# Mutating a helical minibinder against NadR

The starting design is a 68-residue, three-helix minibinder that lays its second helix across the transcription repressor NadR from the Terrabacteria group. All structures and binding changes here are computed predictions, not measurements.

Target: MSAGSGDARREKIMGALRGSESPLSGAALAERCGVSRQVVVTDIALLRTRGEKIVSTNRGYVLIADGPPPRPARLFKCRHTAEQTVDELTCVVDLGGCVEDVFVNHRVYGKVSSELGISSRRDVERFMAELASGVSAPLMEVTSGYHFHHVSAGSEEALDEVERALSERGYLAEPTDYEAATFS

Starting binder: SELQRRILETAYRIYEVAEEIGDPEIIESYYSTFYIFSIKFRKSPEKLKAFLEDMLENIREIAEERRQ

Modelled complex:
């Protein structure tokens, strides 16, 4: 009996690659799956087509994890005046943080968010210039209340520094249990 | 500009209706979103205007329901 469906076989190949500390040859994969080496070559090609990062080496196939591990990230509930936005963003980026987004949970509209990706003083300057360009600037004058950010950084220690800096400035608020569970 | 004035006028009308309703959760919810809308629509002022007009209609419906 040949191997099962092609989908099941390809998942078996992925399992073998994930579990291996060293390259696996096409012959080793073929033996494990009960198929020819040529079927494995085709399966690797199909896995690559769907986005799996499989590298061919002279010793066999290696699965590269989906990029480096994700950077640590933390949810911050924030409150400050519109004039304090530049100070909020600048202190985060100066401590090695990236402000990934900004959002609120609106009672009627649900989560309303914008992706930011602010990770340098240049990014802060560009963002603030965009806000100050005429048309939406007057709406900032009526803002108040809480908003949220996800901040990423190179380490948990850097996030602790960010949290401390925002707290010292009076920009942090305590999330409710619902908010912490839902948005973290 | 004229578009800026219309945007701000609509926001103040939303503010007025929210305070008329007087429910602290509704007031907080609407006020906290104006910061995000300034950011989200910073390059799309006609979309901002349209969205605020939709918000005004929705909060007026809430006010009407509470009067009944």
């Amino acid at each position: 009996m040949s191997a099962g469906s092609g989908d099941a076989r390809r998942e078996k190949i992925m399992g073998a690659l994930r579990g291996s500390e060293s390259p696996l040859s096409g012959a080793a994969l073929a033996e494990r799956c009960g198929v020819s080496r040529q079927v494995v070559v085709t399966d690797i090609a199909l896995l690559r087509t769907r986005g799996e990062k499989i590298v061919s080496t002279n010793r066999g196939y290696v699965l590269i994890a989906d990029g480096p591990p994700p950077r640590p990230a933390r949810l911050f509930k924030c409150r400050h005046t519109a004039e304090q936005t530049v100070d909020e963003l600048t202190c985060v980026v100066d401590l090695g943080g990236c402000v990934e987004d900004v959002f609120v949970n609106h009672r009627v509209y649900g989560k309303v968010s914008s992706e930011l990706g602010i990770s340098s003083r240049r990014d802060v300057e560009r963002f603030m210039a965009e806000l100050a360009s005429g048309v939406s600037a007057p709406l900032m004058e009526v803002t108040s209340g809480y908003h949220f950010h996800h901040v990423s950084a190179g380490s948990e220690e850097a996030l602790d520094e960010v949290e401390r800096a925002l707290s010292e400035r009076g920009y942090l608020a305590e999330p409710t249990d619902y908010e912490a569970a839902t948005f973290s | 500009s004229e578009l800026q004035r219309r945007i701000l006028e609509t926001a103040y009308r939303i503010y007025e209706v929210a305070e008329e309703i007087g429910d602290p959760e509704i007031i907080e919810s609407y006020y906290s979103t104006f910061y995000i809308f300034s950011i989200k629509f910073r390059k799309s002022p006609e979309k901002l205007k349209a969205f605020l007009e939709d918000m005004l209609e929705n909060i007026r419906e809430i006010a009407e329901e509470r009067r009944q």

On helix 2, Phe34, Tyr35, Ile36 and Ile39 cover a largely hydrophobic target surface that includes Val102, Val104, Phe127, Leu139 and Met140. In the following loop, Arg42 and Lys43 pair with target Glu130. Helix 1 rests against target Val135, Pro138 and Val142, while helix 3 reaches target Tyr109.

## Tyr31→Ser + Phe37→Ala

By the model's reckoning, this variant is a much stronger binder than the start, and it becomes the incumbent. Tyr31 only grazes the target, whereas serine hydrogen-bonds to target Ser144. Ala37 gives up phenylalanine's contact with target Val112. A small polar residue plausibly suits the loop around Ser144, though either mutation could drive the gain.

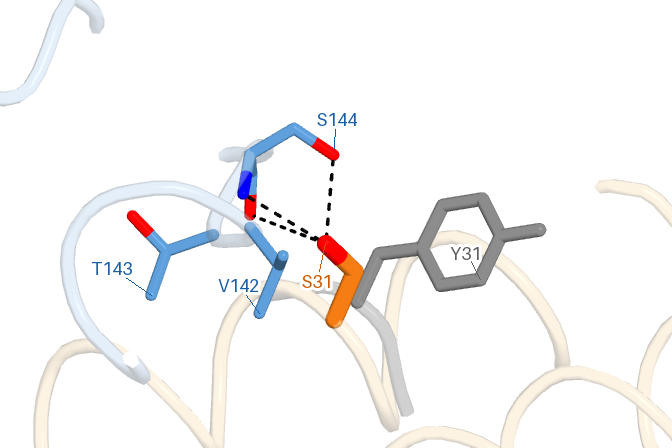
Tyr31→Ser beside target Val142, Thr143 and Ser144, with the old side chain gray, the new one orange and target residues blue. These views use one predicted model apiece and draw its polar contacts as dashes; the text follows the consensus of the predictions, so the two can differ.

## Lys40→Leu

With Lys40→Leu, predicted recognition of the target is far poorer. Leucine still touches target Ser114 but cannot donate lysine's hydrogen bond to the Ser113 backbone. This strand probably wants a polar partner.

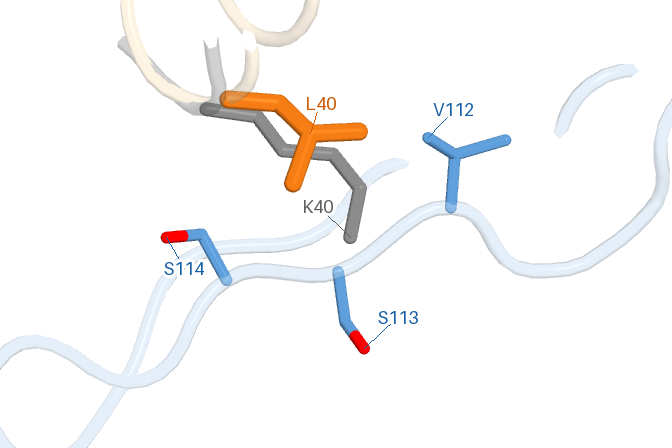
Lys40→Leu with target Val112, Ser113 and Ser114.

## Tyr30→Trp

For Tyr30→Trp, modelled binding is steady, and the incumbent stays. The larger ring trades target Tyr109 for His106 and Val108, apparently an even exchange.

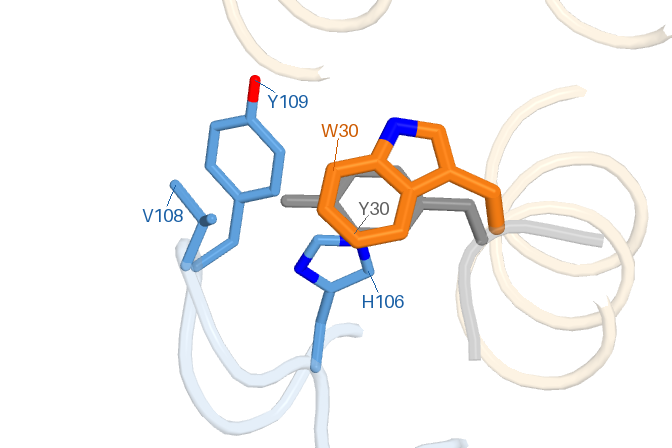
Tyr30→Trp near target His106, Val108 and Tyr109.

## Glu28→Arg + Ile36→Ala + Lys40→Arg + Leu48→Ala

The predicted effect of these four, judged against the incumbent, is a reduction in binding. Reversing the charge at 28 removes a salt bridge to target Arg79, and Arg40 misses the backbone bond to target Ser113. Ala36 no longer reaches target Val102 or Phe103, nor Ala48 target Leu139. Any of these losses could matter.

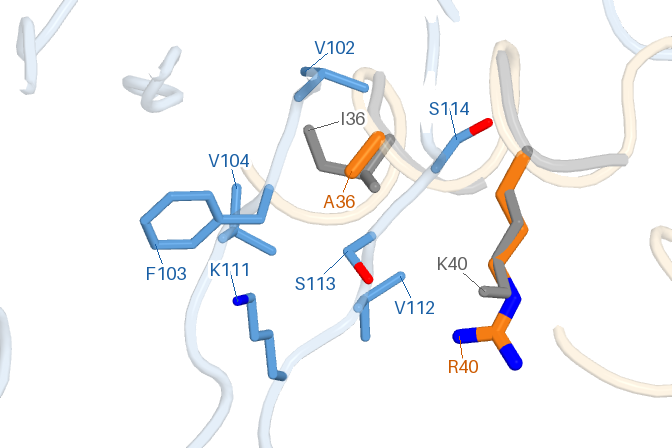
Ile36→Ala and Lys40→Arg against target Val102 to Val104 and Lys111 to Ser114.

## Gln4→Asp + Ser31→Ala + Arg42→Pro + Asn58→Asp

This set makes the binder's computed hold much looser. The model cannot place the binder reliably, so there are no new contacts to read. Alanine lacks the hydroxyl that bonds to target Ser144, and proline cannot pair with target Glu130 and may distort the binder's loop.

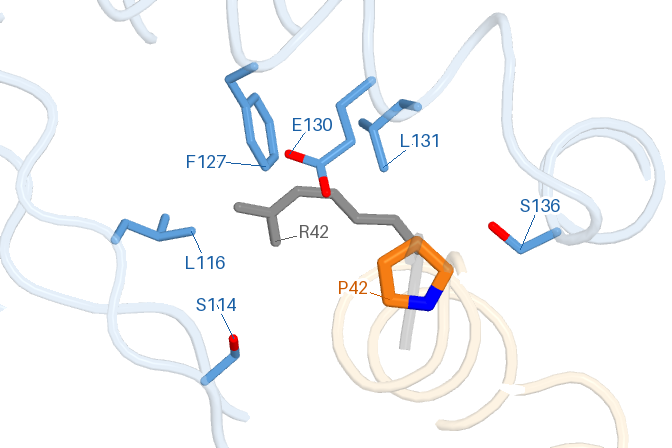
Arg42→Pro with target residues including Phe127, Glu130 and Leu131.

## Ser32→Leu + Ser38→Thr

When you put this pair in, predicted affinity falls. Leu32 gains packing against target Val104 and Tyr146 but loses hydrogen bonds to His106 and Ser144. Thr38 keeps its backbone bond to target Ser136 while losing Leu139 and Met140. Both sites may be short of room.

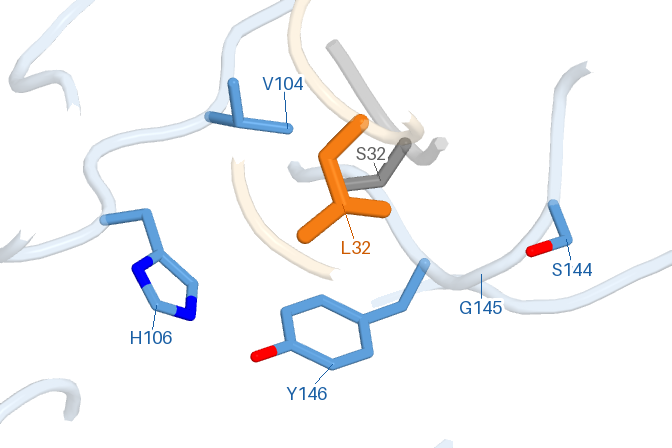
Ser32→Leu among target Val104, His106 and Ser144 to Tyr146.

## Ser38→Ala

The model rates Ser38→Ala a stronger binder, and it is carried forward. Its contacts are unchanged: a backbone bond to target Ser136 and packing against Leu139 and Met140. The likely explanation is that a methyl group suits those greasy neighbours better than a hydroxyl, which is costly to bury.

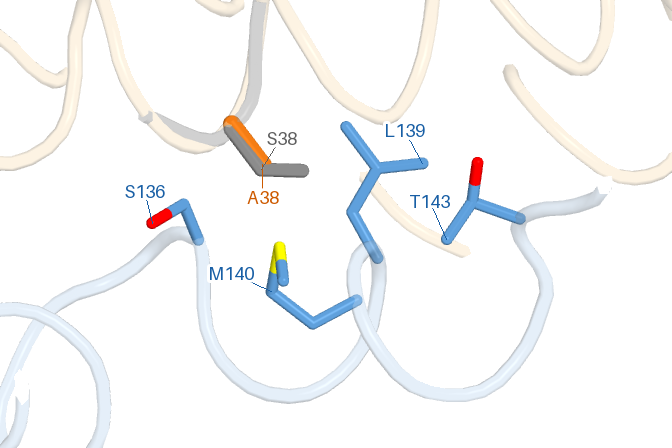
Ser38→Ala beside target Ser136, Leu139, Met140 and Thr143.

## Ser31→Tyr + Leu52→Phe

In this variant, recognition is predicted to be poorer. Restoring Tyr31 removes the hydrogen bonds to target Ser144, while Phe52 touches target Leu139 just as leucine does. That supports serine at 31, although Phe52 may share the blame.

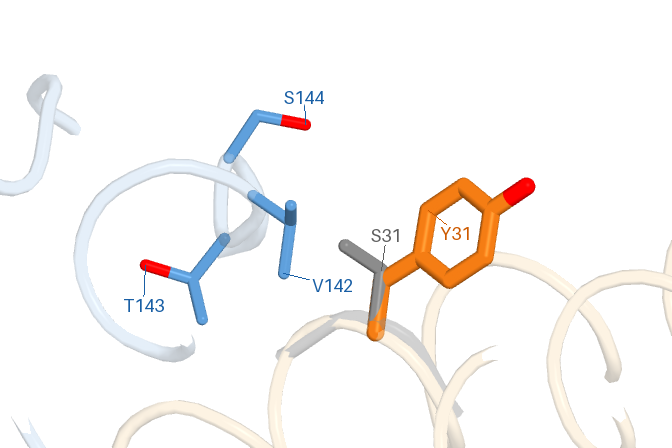
Ser31→Tyr with target Val142, Thr143 and Ser144.

## Gln4→Asn + Ser29→Glu + Tyr30→Trp + Ser32→Ala

For this combination, computed binding is lower. The shorter Asn4 loses target Pro138 and the bond to the Gly134 backbone. Yet Glu29 gains a salt bridge to target Arg107, Trp30 stays on target His106, and Ala32 keeps its backbone bond to target Ser144. These mixed contacts don't settle the cause.

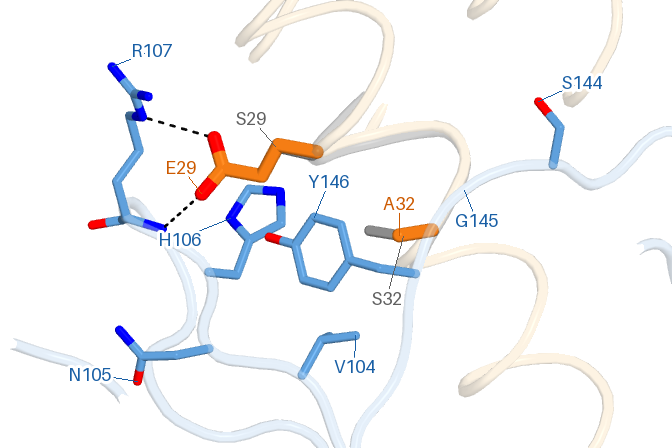
Ser32→Ala and Ser29→Glu near target His106, Arg107, Ser144 and Tyr146.

## Ser32→Tyr + Arg42→Lys

The expected effect of this pair is weaker binding. Tyr32 makes several new contacts, including a hydrogen bond to target His147, but forfeits the backbone bond to Ser144. Lys42 preserves the salt bridge to target Glu130 without arginine's packing against Phe127 and Leu131, so charge may be only part of arginine's job.

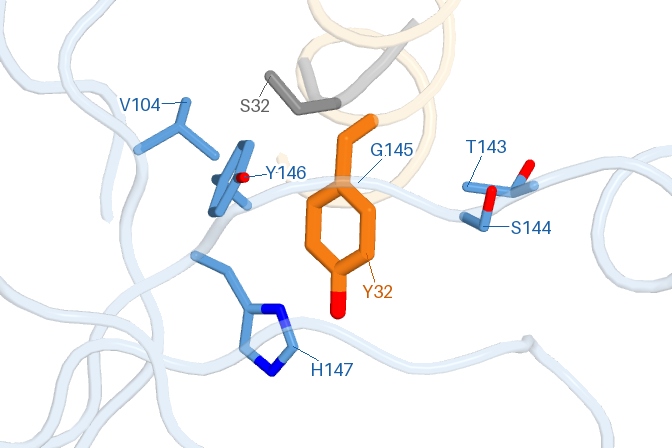
Ser32→Tyr with target Val104 and Thr143 to His147.

## Ile36→Phe + Arg42→Tyr

With these two aromatics, the modelled grip is much looser. Despite its size, Phe36 loses target Val102 and Phe103, suggesting a poor fit against the strand. Tyr42 replaces the salt bridge to target Glu130 with a hydrogen bond and loses Phe127.

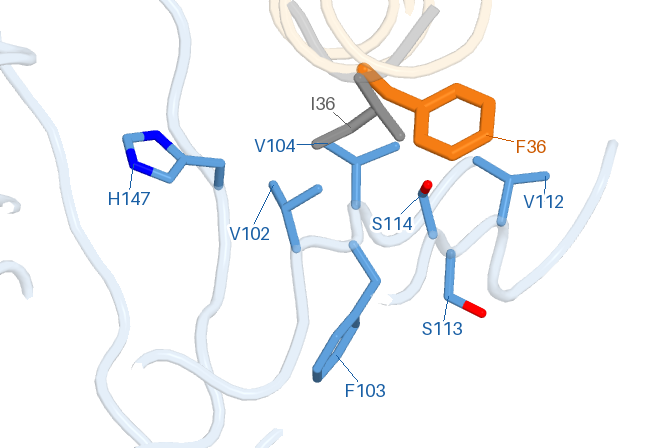
Ile36→Phe against target Val102 to Val104 and Val112 to Ser114.

## Leu48→Thr + Asn58→Leu

Put these into helix 3 and predicted affinity drops. Thr48 hydrogen-bonds to target Ser136 but leaves Leu139, while Leu58 adds contact with target Tyr109. As with Ala48, lost hydrophobic cover is a plausible cost.

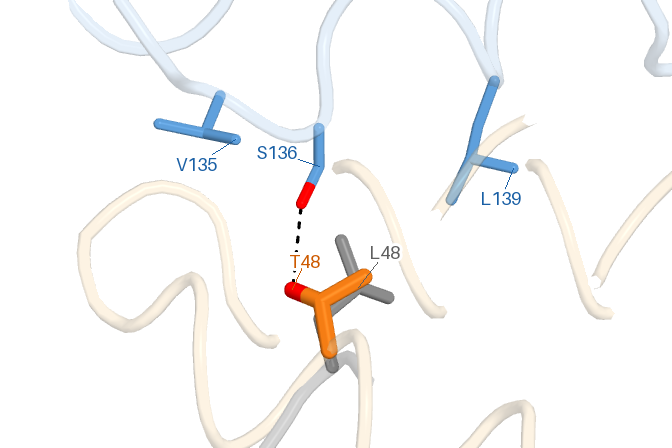
Leu48→Thr beside target Val135, Ser136 and Leu139.

## Ala38→His + Arg42→Asn

This variant comes out of the model as a far weaker binder. His38 touches more target residues, but it puts a bulky polar ring where alanine does well. Asn42 makes hydrogen bonds, yet loses the salt bridge to target Glu130 and the packing against Phe127 and Leu131.

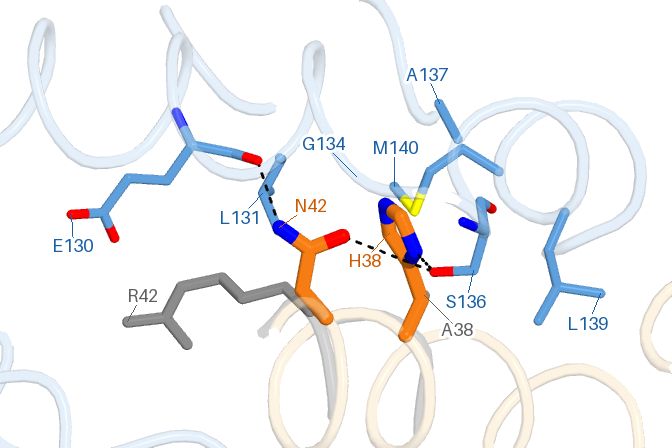
Ala38→His and Arg42→Asn around target Glu130, Leu131, Ser136 and Met140.

## Ser32→Asn + Tyr35→Asn + Asp54→Phe + Asn58→Ser

Here, computed recognition is far poorer. Asn35 loses tyrosine's hydrogen bond to target Thr85 and nearly all its packing against Val102, Met140, Thr143 and His147. Asn32 bonds to target Tyr146 instead of Ser144, Phe54 keeps only a backbone bond to target Tyr109, and Ser58 hardly reaches target Val108. The missing ring at 35 is a likely contributor.

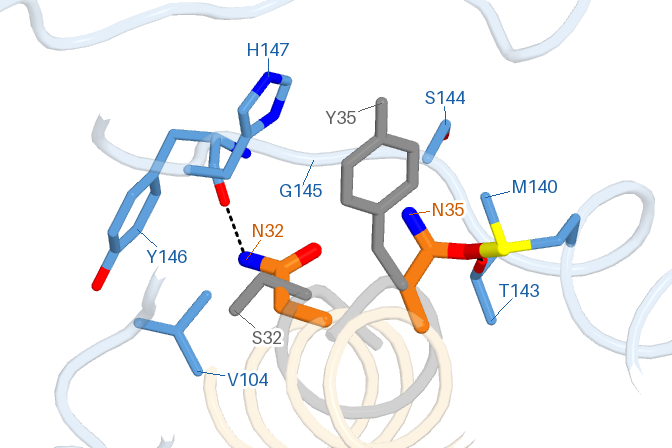
Tyr35→Asn and Ser32→Asn with target Val104, Met140 and Thr143 to His147.

## Ser32→Asp + Asn58→Ala

For this pair, predicted binding is lower. Asp32 forms hydrogen bonds to target Thr143 and Ser144 in place of the backbone pairing, and Ala58 loses target Val108. Partly burying a charge may cost more than those bonds repay.

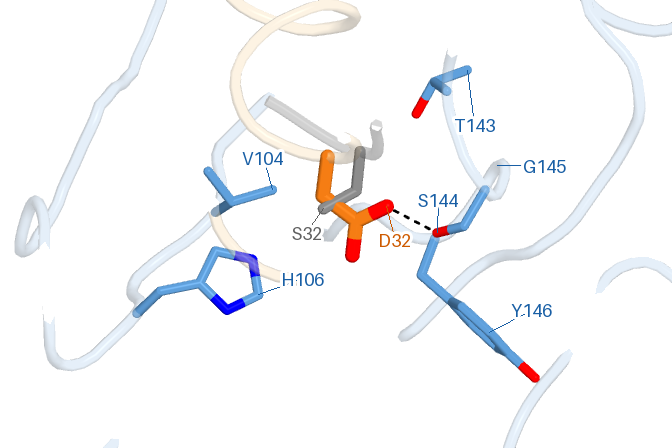
Ser32→Asp near target His106, Thr143, Ser144 and Tyr146.

## Gln4→Glu + Tyr15→Leu + Phe34→Ile + Ile36→Val

The modelled effect of these four on binding is an improvement, and all are kept. Val36 retains most of isoleucine's strand contacts, and Ile34 touches target Thr143 rather than Leu139. Glu4 and Leu15 lose hydrogen bonds to the backbones of target Gly134 and Val142, while binder Leu8 gains target Val135 and Leu139. Helix 1 may settle better, but the contacts don't clearly explain the gain.

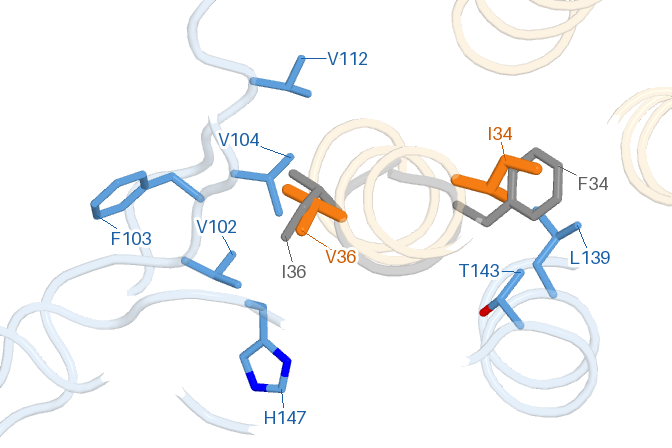
Ile36→Val and Phe34→Ile with target Val102, Val104, Val112, Leu139 and Thr143.

## The final design

That last variant is the best overall, predicted to bind far better than the start. It carries Gln4→Glu + Tyr15→Leu + Tyr31→Ser + Phe34→Ile + Ile36→Val + Phe37→Ala + Ser38→Ala.

Final binder: SELERRILETAYRILEVAEEIGDPEIIESYSSTIYVAAIKFRKSPEKLKAFLEDMLENIREIAEERRQ

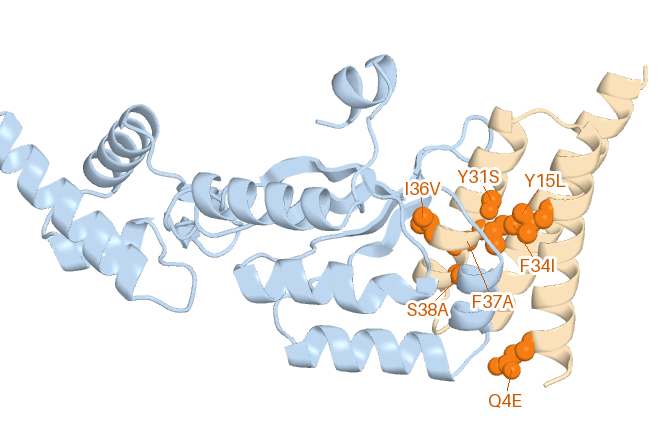
The final complex, with the target pale blue, the binder pale orange and side chains that differ from the start as orange spheres.

## What NadR wants from a binder

The predictions favor an interface carried by helix 2 and the loop after it. Single mutations give the clearest evidence: alanine at binder position 38, beside target Leu139, and lysine at 40, bonding to the backbone of target Ser113. Position 30 accepts tyrosine or tryptophan.

With less certainty, the combined mutations favor serines at 31 and 32 against the target's Ser144 loop, tyrosine at 35, and valine or isoleucine at 36 on the hydrophobic strands. They also favor Glu28 opposite target Arg79, leucine at 48, and arginine at 42, which supplies both charge and packing.

Avoid bulk at 31, 32 and 38, an aromatic ring at 36, and trimming Tyr35 or Leu48. Several variants gain contacts at the mutated site and are still predicted to bind worse, so fit seems to matter more than how much a side chain touches.